A minibinder against the molybdopterin synthase sulfur carrier subunit

The surface this binder covers is an exposed strand, its flanking loops and an adjacent helix on the molybdopterin synthase sulfur carrier subunit of a Chloroflexota bacterium. All structures and binding outcomes here are predicted by computation, and none is measured.

Target sequence: MKINILFFSNLKQYSKNFTLCLENTNELTLLELQNILVQKIPELKNILNNIAFAINQEYVANSNVKIVDHDEVALIPPVSGG

Starting binder, 68 residues: GPLPYTRGNFLYVPFVPDDPDFTGEAFYILDKKDNVVGEDFVEEDEDGNITVIIKAKNKAVKKSILSQ

Predicted starting complex, target first:
């Protein structure tokens, strides 16, 4: 599967676009994605709880939400949410 | 180059891929018995775009790697 992760506003300082390729995988939970993001970008560890997530332009509230191939995941800081 | 590190139940050991165009960091993923169970590739371009590729021996190993 291939997932594009977009960083909005001041989060672009960590990455503008993040492309994740997982072989032999047809789904991923948002929690698993968050774990990968922290592994690759350790600076996110302390701010991740304040970041809003959207899948295909729809906000999600649950880290158990499933992400599928070609999904686009947006990271949105609370300040830019206004 | 990068140093080996642990994450949960896995050891990440750096290696140099055979691809001369690869400019990022590559790691073998080892289990606690030192079996190679996956590979992890990361590249970052000058614009701050990151590409990550994670390969695993099978779906069960991949799920374990992702849950760390």
């Amino acid at each position: 599967m291939k997932i594009n992760i977009l960083f909005f506003s001041n989060l672009k300082q960590y990455s503008k676009n993040f492309t994740l390729c997982l072989e032999n995988t047809n789904e991923l939970t948002l929690l698993e994605l968050q774990n990968i993001l922290v592994q690759k970008i350790p600076e996110l560890k302390n701010i991740l709880n304040n970041i809003a997530f959207a899948i295909n332009q729809e906000y999600v509230a649950n880290s158990n939400v499933k992400i599928v191939d070609h999904d686009e995941v947006a990271l949105i800081p609370p300040v830019s949410g206004g | 180059g990068p140093l080996p590190y642990t994450r949960g139940n896995f050891l990440y050991v750096p290696f140099v891929p055979d691809d001369p165009d690869f400019t990022g960091e590559a790691f073998y993923i080892l289990d606690k018995k030192d079996n190679v169970v996956g590979e992890d590739f990361v590249e970052e371009d000058e614009d701050g775009n990151i590409t990550v590729i994670i390969k695993a021996k099978n779906k069960a190993v991949k799920k374990s790697i992702l849950s760390q």

The binder's fifth strand pairs with the target's backbone from Lys16 to Glu23, laying binder Ile50, Val52 and Ile54 against target Phe18, Leu20 and Leu22. The binder's helix meets target Thr25, Glu32 and Ile36, while its other strands reach Gln39 and Lys40 at the end of the target's helix.

E44R is predicted to make a better binder. Glu44, on the binder's fourth strand, has no lasting contact with the target, whereas arginine hydrogen-bonds to the backbone of target Lys40. Carbonyls at the end of a helix are often free to accept such a bond, which may explain the gain. This mutant becomes the running best.

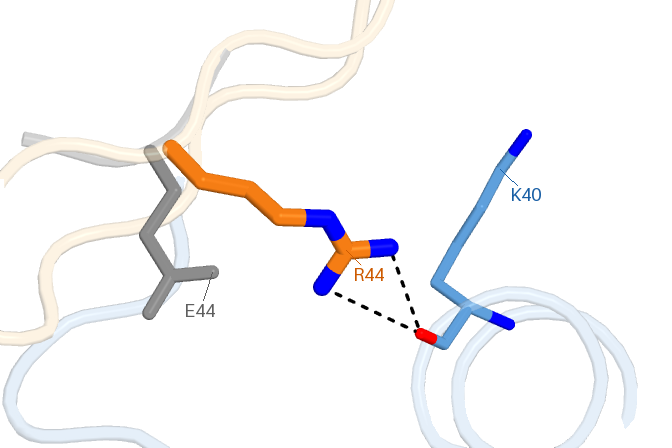
E44R beside target Lys40, with the old side chain gray, the new one orange and the target blue. The close-ups each come from a single predicted structure, whose polar contacts are dashed; the text counts only contacts that most of the models share.

What I53E does, in the prediction, is sharply reduce binding. The binder's Ile53 rests against target Cys21, but glutamate lies against Glu23 and hydrogen-bonds to Asn24. The pose shifts, and the far end of the binder's strand loses hold of target Ser15 and Lys16, a plausible source of the loss. Ile53 stays.

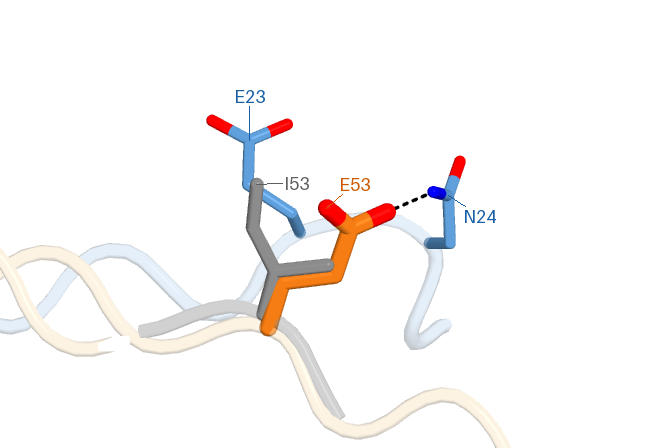
I53E near target Glu23 and Asn24, with the old binder laid onto the new pose.

The binder bearing R7Y+K59E is predicted to stick to the target better than the running best. On its first strand, tyrosine keeps the arginine's contact with target Gln39 but gives up hydrogen bonds to Gln39 and the Asn35 backbone. Binder position 59, in the helix, only grazes target Asn24 either way. The contacts do not explain the gain, and both mutations are carried forward.

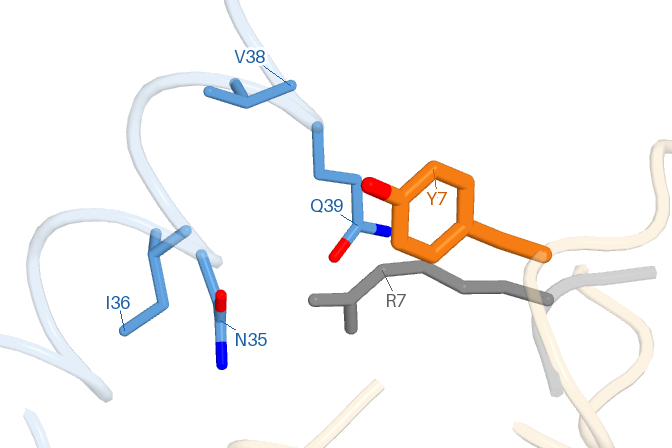
R7Y with target Asn35, Ile36, Val38 and Gln39.

The I50Y+S67L variant shows greatly reduced predicted binding. Binder Tyr50 keeps the isoleucine's backbone pairing and its contacts with target Ser15, Phe18 and Ile41, and Leu67 in the binder's helix gains contact with target Glu32. Binder Arg44, however, loses its hydrogen bond. The ring may crowd that corner, though the two mutations cannot be separated, and neither is kept.

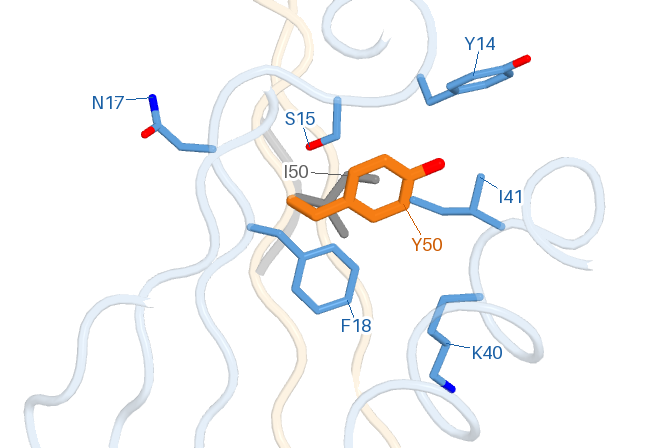
I50Y among target Ser15, Phe18, Lys40 and Ile41.

I50L+K55Y is expected to be a worse binder and is set aside. Binder Leu50 still meets target Phe18 but no longer Ser15 or Ile41, suggesting that shape matters as well as hydrophobicity. Further along the strand, Tyr55 lies against target Glu23 without the lysine's salt bridge. The bond from binder Arg44 also goes.

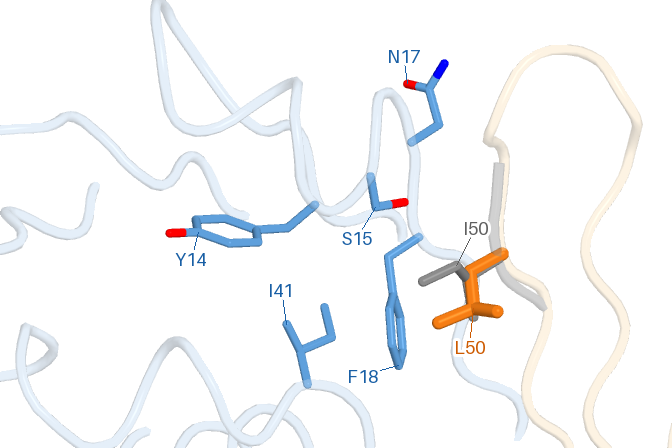
I50L with target Ser15, Phe18 and Ile41.

The computed effect of I54V is to reduce binding, so Ile54 remains. Valine preserves the binder's backbone bonds to target Cys21 and Glu23 and still touches Leu22, but falls short of Ile36. The missing methyl group probably leaves a gap between the target's strand and helix.

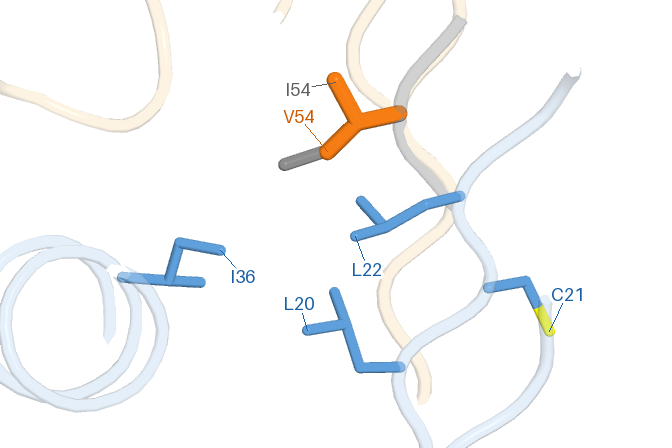
I54V with target Leu20, Cys21, Leu22 and Ile36.

With D40T+I53V, the binder is expected to hold the target less well than the running best. Threonine cannot form the salt bridge from binder Asp40 to target Lys40, while Val53 keeps the contact with target Cys21. Binder Tyr5 also loses its hydrogen bond to target Gln39. The lost charge pair is a plausible cause, though not an isolated one, and the mutant is dropped.

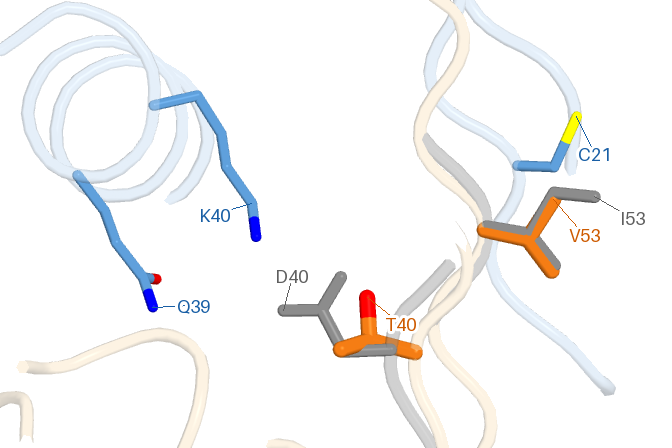
D40T+I53V with target Cys21, Gln39 and Lys40.

The L3P+K63R variant shows improved binding in the model. Binder position 3 is in a loop with no stable target contact before or after. In the binder's helix, Lys63 by now only brushes target Glu32, whereas arginine forms a salt bridge with it and hydrogen-bonds to the Glu27 backbone. Binder Lys62 adds a bond to the target's Glu23 backbone, and Leu66 reaches target Leu28. A better seated helix would explain the gain, although the proline may contribute. Both mutations join the running best.

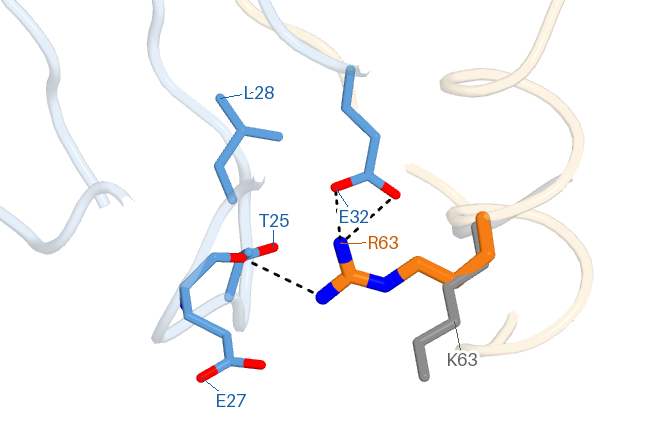
K63R with target Thr25, Glu27, Leu28 and Glu32.

Y12W+I54F is modelled as a far worse binder and is not kept. On the binder's second strand, tryptophan loses the tyrosine's hydrogen bond to target Gln39. Phe54, though larger than isoleucine, loses target Ile36, perhaps because a flat ring fits the space poorly. Binder Lys62 gives up its hydrogen bonds to the target's Glu23–Thr25 loop, and new contacts from binder Ala56 and Glu59 apparently do not compensate.

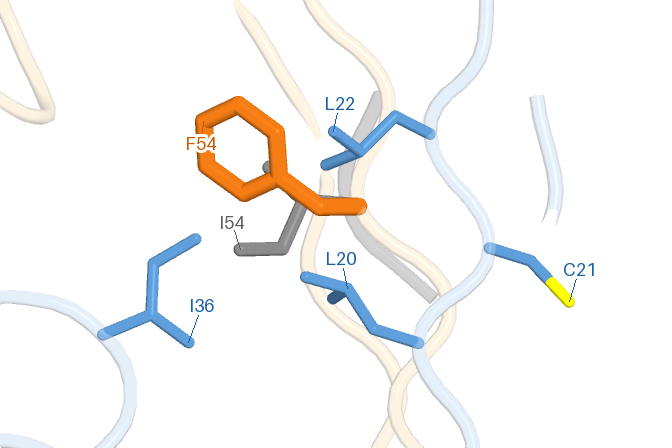
I54F with target Leu20, Cys21, Leu22 and Ile36.

What I50E+Q68L does is cut predicted binding steeply. Binder Glu50 keeps the strand pairing and target Phe18 but loses Ser15 and Ile41, and a charge is likely unwelcome in this largely nonpolar spot. Binder Arg44 and Gly48 lose hydrogen bonds too. The terminal Leu68 gains contact with target Asn35, but the pair is discarded.

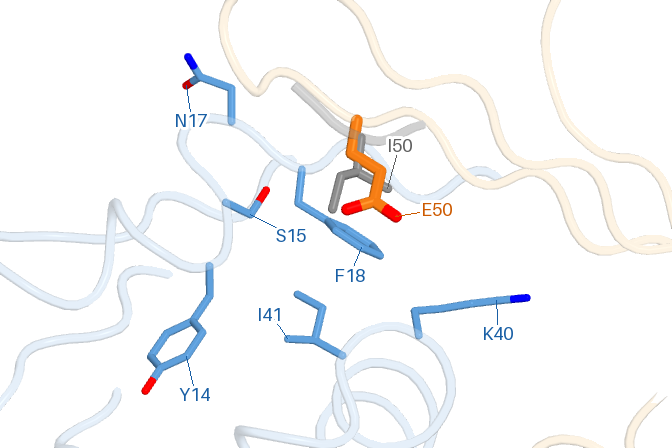
I50E among target Ser15, Phe18, Lys40 and Ile41.

The binder bearing V52W+I54H is modelled to stick far less well than the running best, which stands. Trp52 retains the valine's contacts with target Phe18, Leu20 and Lys40 and adds Ile36, but the more polar His54 loses both Leu22 and Ile36. Binder Gly48 and Arg44 also let go of the target. Crowding at 52, lost hydrophobic contact at 54, or both could be responsible.

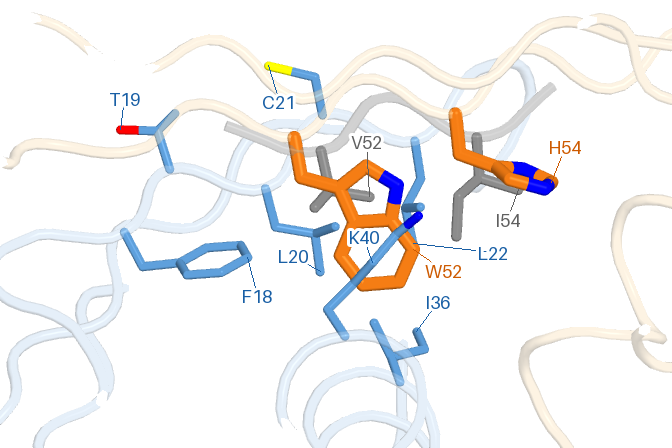
V52W+I54H with target Phe18, Leu20, Leu22, Ile36 and Lys40.

The N49S+R63L variant shows much weaker computed binding and is dropped. Serine on the binder's fifth strand touches target Asn17 without the asparagine's hydrogen bond. Leucine can supply neither of the arginine's links to target Glu27 and Glu32. Binder Lys62 also loses its bonds to the target's backbone and Leu66 loses target Leu28, suggesting a loosened helix.

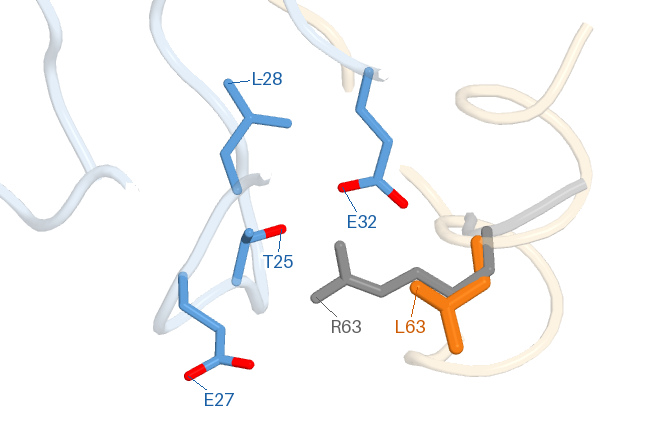
R63L with target Thr25, Glu27, Leu28 and Glu32.

K62R+R63M is predicted to bind worse, and the running best is unchanged. Binder Arg62 holds target Thr25 but misses the Glu23 and Asn24 backbone that lysine reaches. Met63, long but uncharged, forfeits the bonds to target Glu27 and Glu32. Binder Ile54 and Leu66 lose target Ile36 and Leu28 respectively, so these polar anchors may also support the hydrophobic contacts.

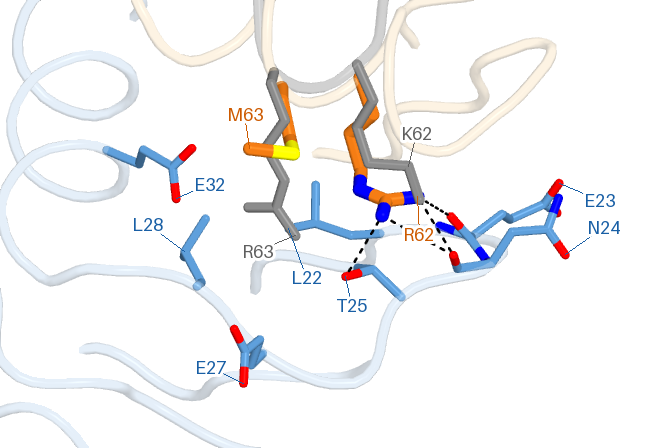
K62R+R63M with target Glu23, Asn24, Thr25, Glu27 and Glu32.

T51S is predicted to leave binding about as it was. Either side chain at this position on the binder's pairing strand only skims target Thr19, so the methyl group seems to matter little. Thr51 is retained.

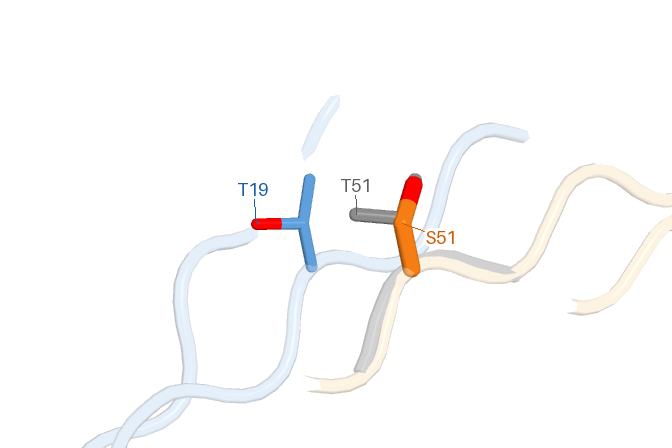
T51S beside target Thr19.

The binder bearing L66N is expected to stick much more weakly than the running best. Leu66 in its helix nestles among target Leu22, Leu28, Glu32 and Ile36 and makes a backbone hydrogen bond to Asn35. Asparagine keeps only Glu32, and binder Lys62 and Arg63 shed hydrogen bonds as well. This hydrophobic patch appears to anchor the helix, and leucine stays.

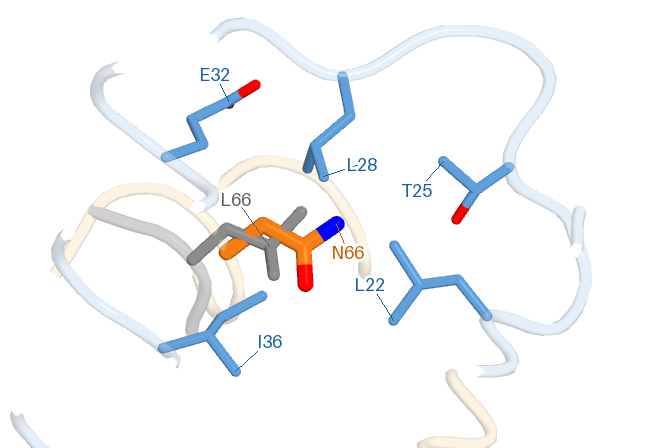
L66N with target Leu22, Leu28, Glu32 and Ile36.

The I53E variant, made on the present running best, shows essentially unchanged predicted binding and is not adopted. This time the binder's glutamate stays against target Cys21, despite the like charge of Glu23 nearby. The earlier loss therefore seems tied to that background and its shifted pose, rather than to a strict need for isoleucine.

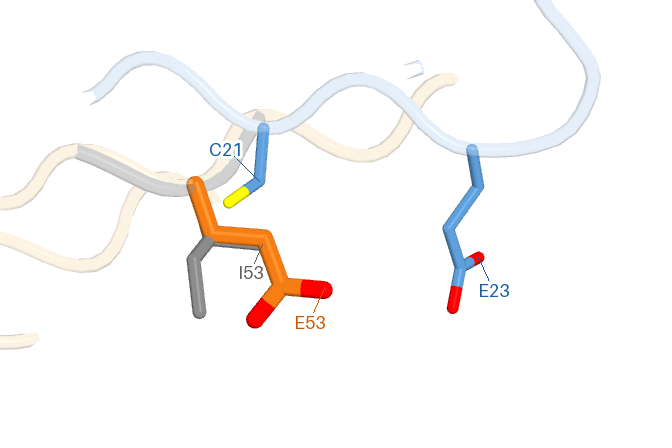
I53E beside target Cys21 and Glu23.

R44Q+I50E is computed to be a worse binder and is left behind. Binder Gln44 loses the bond to the target's Lys40 backbone, and Glu50 again loses target Ser15 and Ile41. Binder Val42 parts from target Lys40, and Gly48 from Ser15 and Lys16. This end of the interface loosens, but the blame cannot be divided.

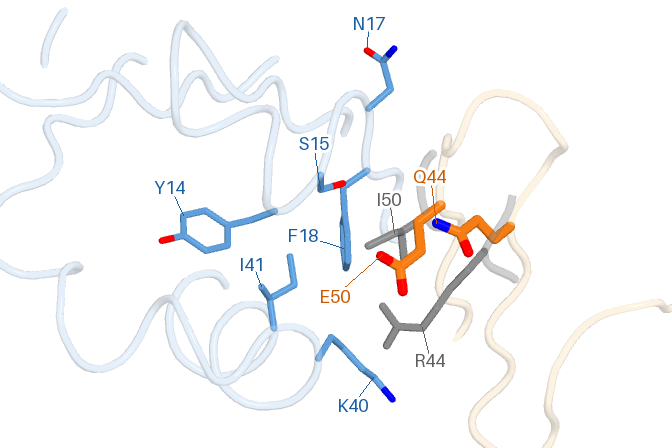
R44Q+I50E near target Ser15, Phe18, Lys40 and Ile41.

Y12L+I53E reduces modelled binding greatly and is not kept. Leucine lacks the hydroxyl that bonds binder Tyr12 to target Gln39, while Glu53 again sits against target Cys21 near Glu23. Since I53E alone is about neutral on this background, Y12L is the likely cause, alone or through the combination.

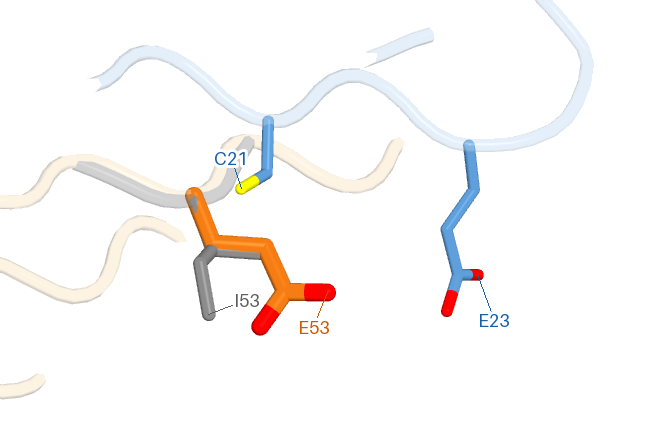
I53E, made together with Y12L, beside target Cys21 and Glu23.

The best design overall carries L3P+R7Y+E44R+K59E+K63R. It is predicted to bind far better than the starting binder, with a confidently modelled interface.

Final sequence: GPPPYTYGNFLYVPFVPDDPDFTGEAFYILDKKDNVVGEDFVERDEDGNITVIIKAKNEAVKRSILSQ

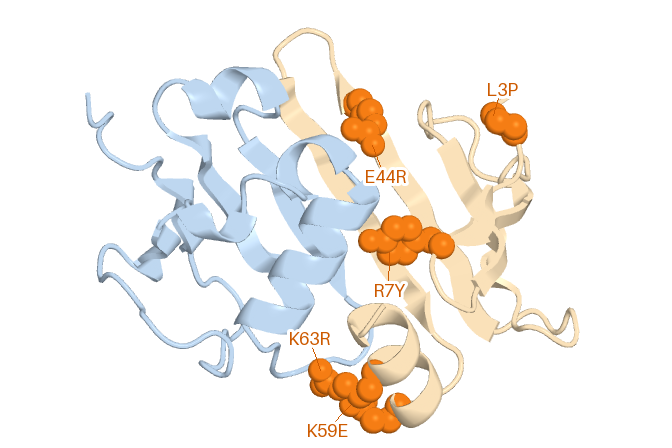
The final complex, with the target pale blue, the binder pale orange and the side chains that differ from the start as orange spheres.

For this target, the predictions favor a strand paired along Lys16 to Glu23, with compact, branched hydrophobic side chains facing inward. That means binder Ile50 against target Phe18 and Ile41, Val52 against Phe18 and Leu20, and Ile54 against Leu22 and Ile36, with Leu66 covering Leu22, Leu28 and Ile36 from the binder's helix. Around this core they favor matched polar partners: binder Arg44 for the target's Lys40 backbone, Asp40 for its side chain, Tyr12 for Gln39, Lys55 for Glu23, Lys62 for the Glu23–Thr25 loop, and Arg63 for Glu27 and Glu32.

The predictions argue against shortening binder Ile54 or making Leu66 polar. Mutants with rings at binder positions 50, 52 or 54, glutamate at 50, an uncharged residue at 63 or no tyrosine at 12 also fare worse, though each carries a second mutation. Position 51 accepts serine, and 53 accepts glutamate in only one background, so the models favor keeping a hydrophobic residue there and leaving the core and its polar anchors intact.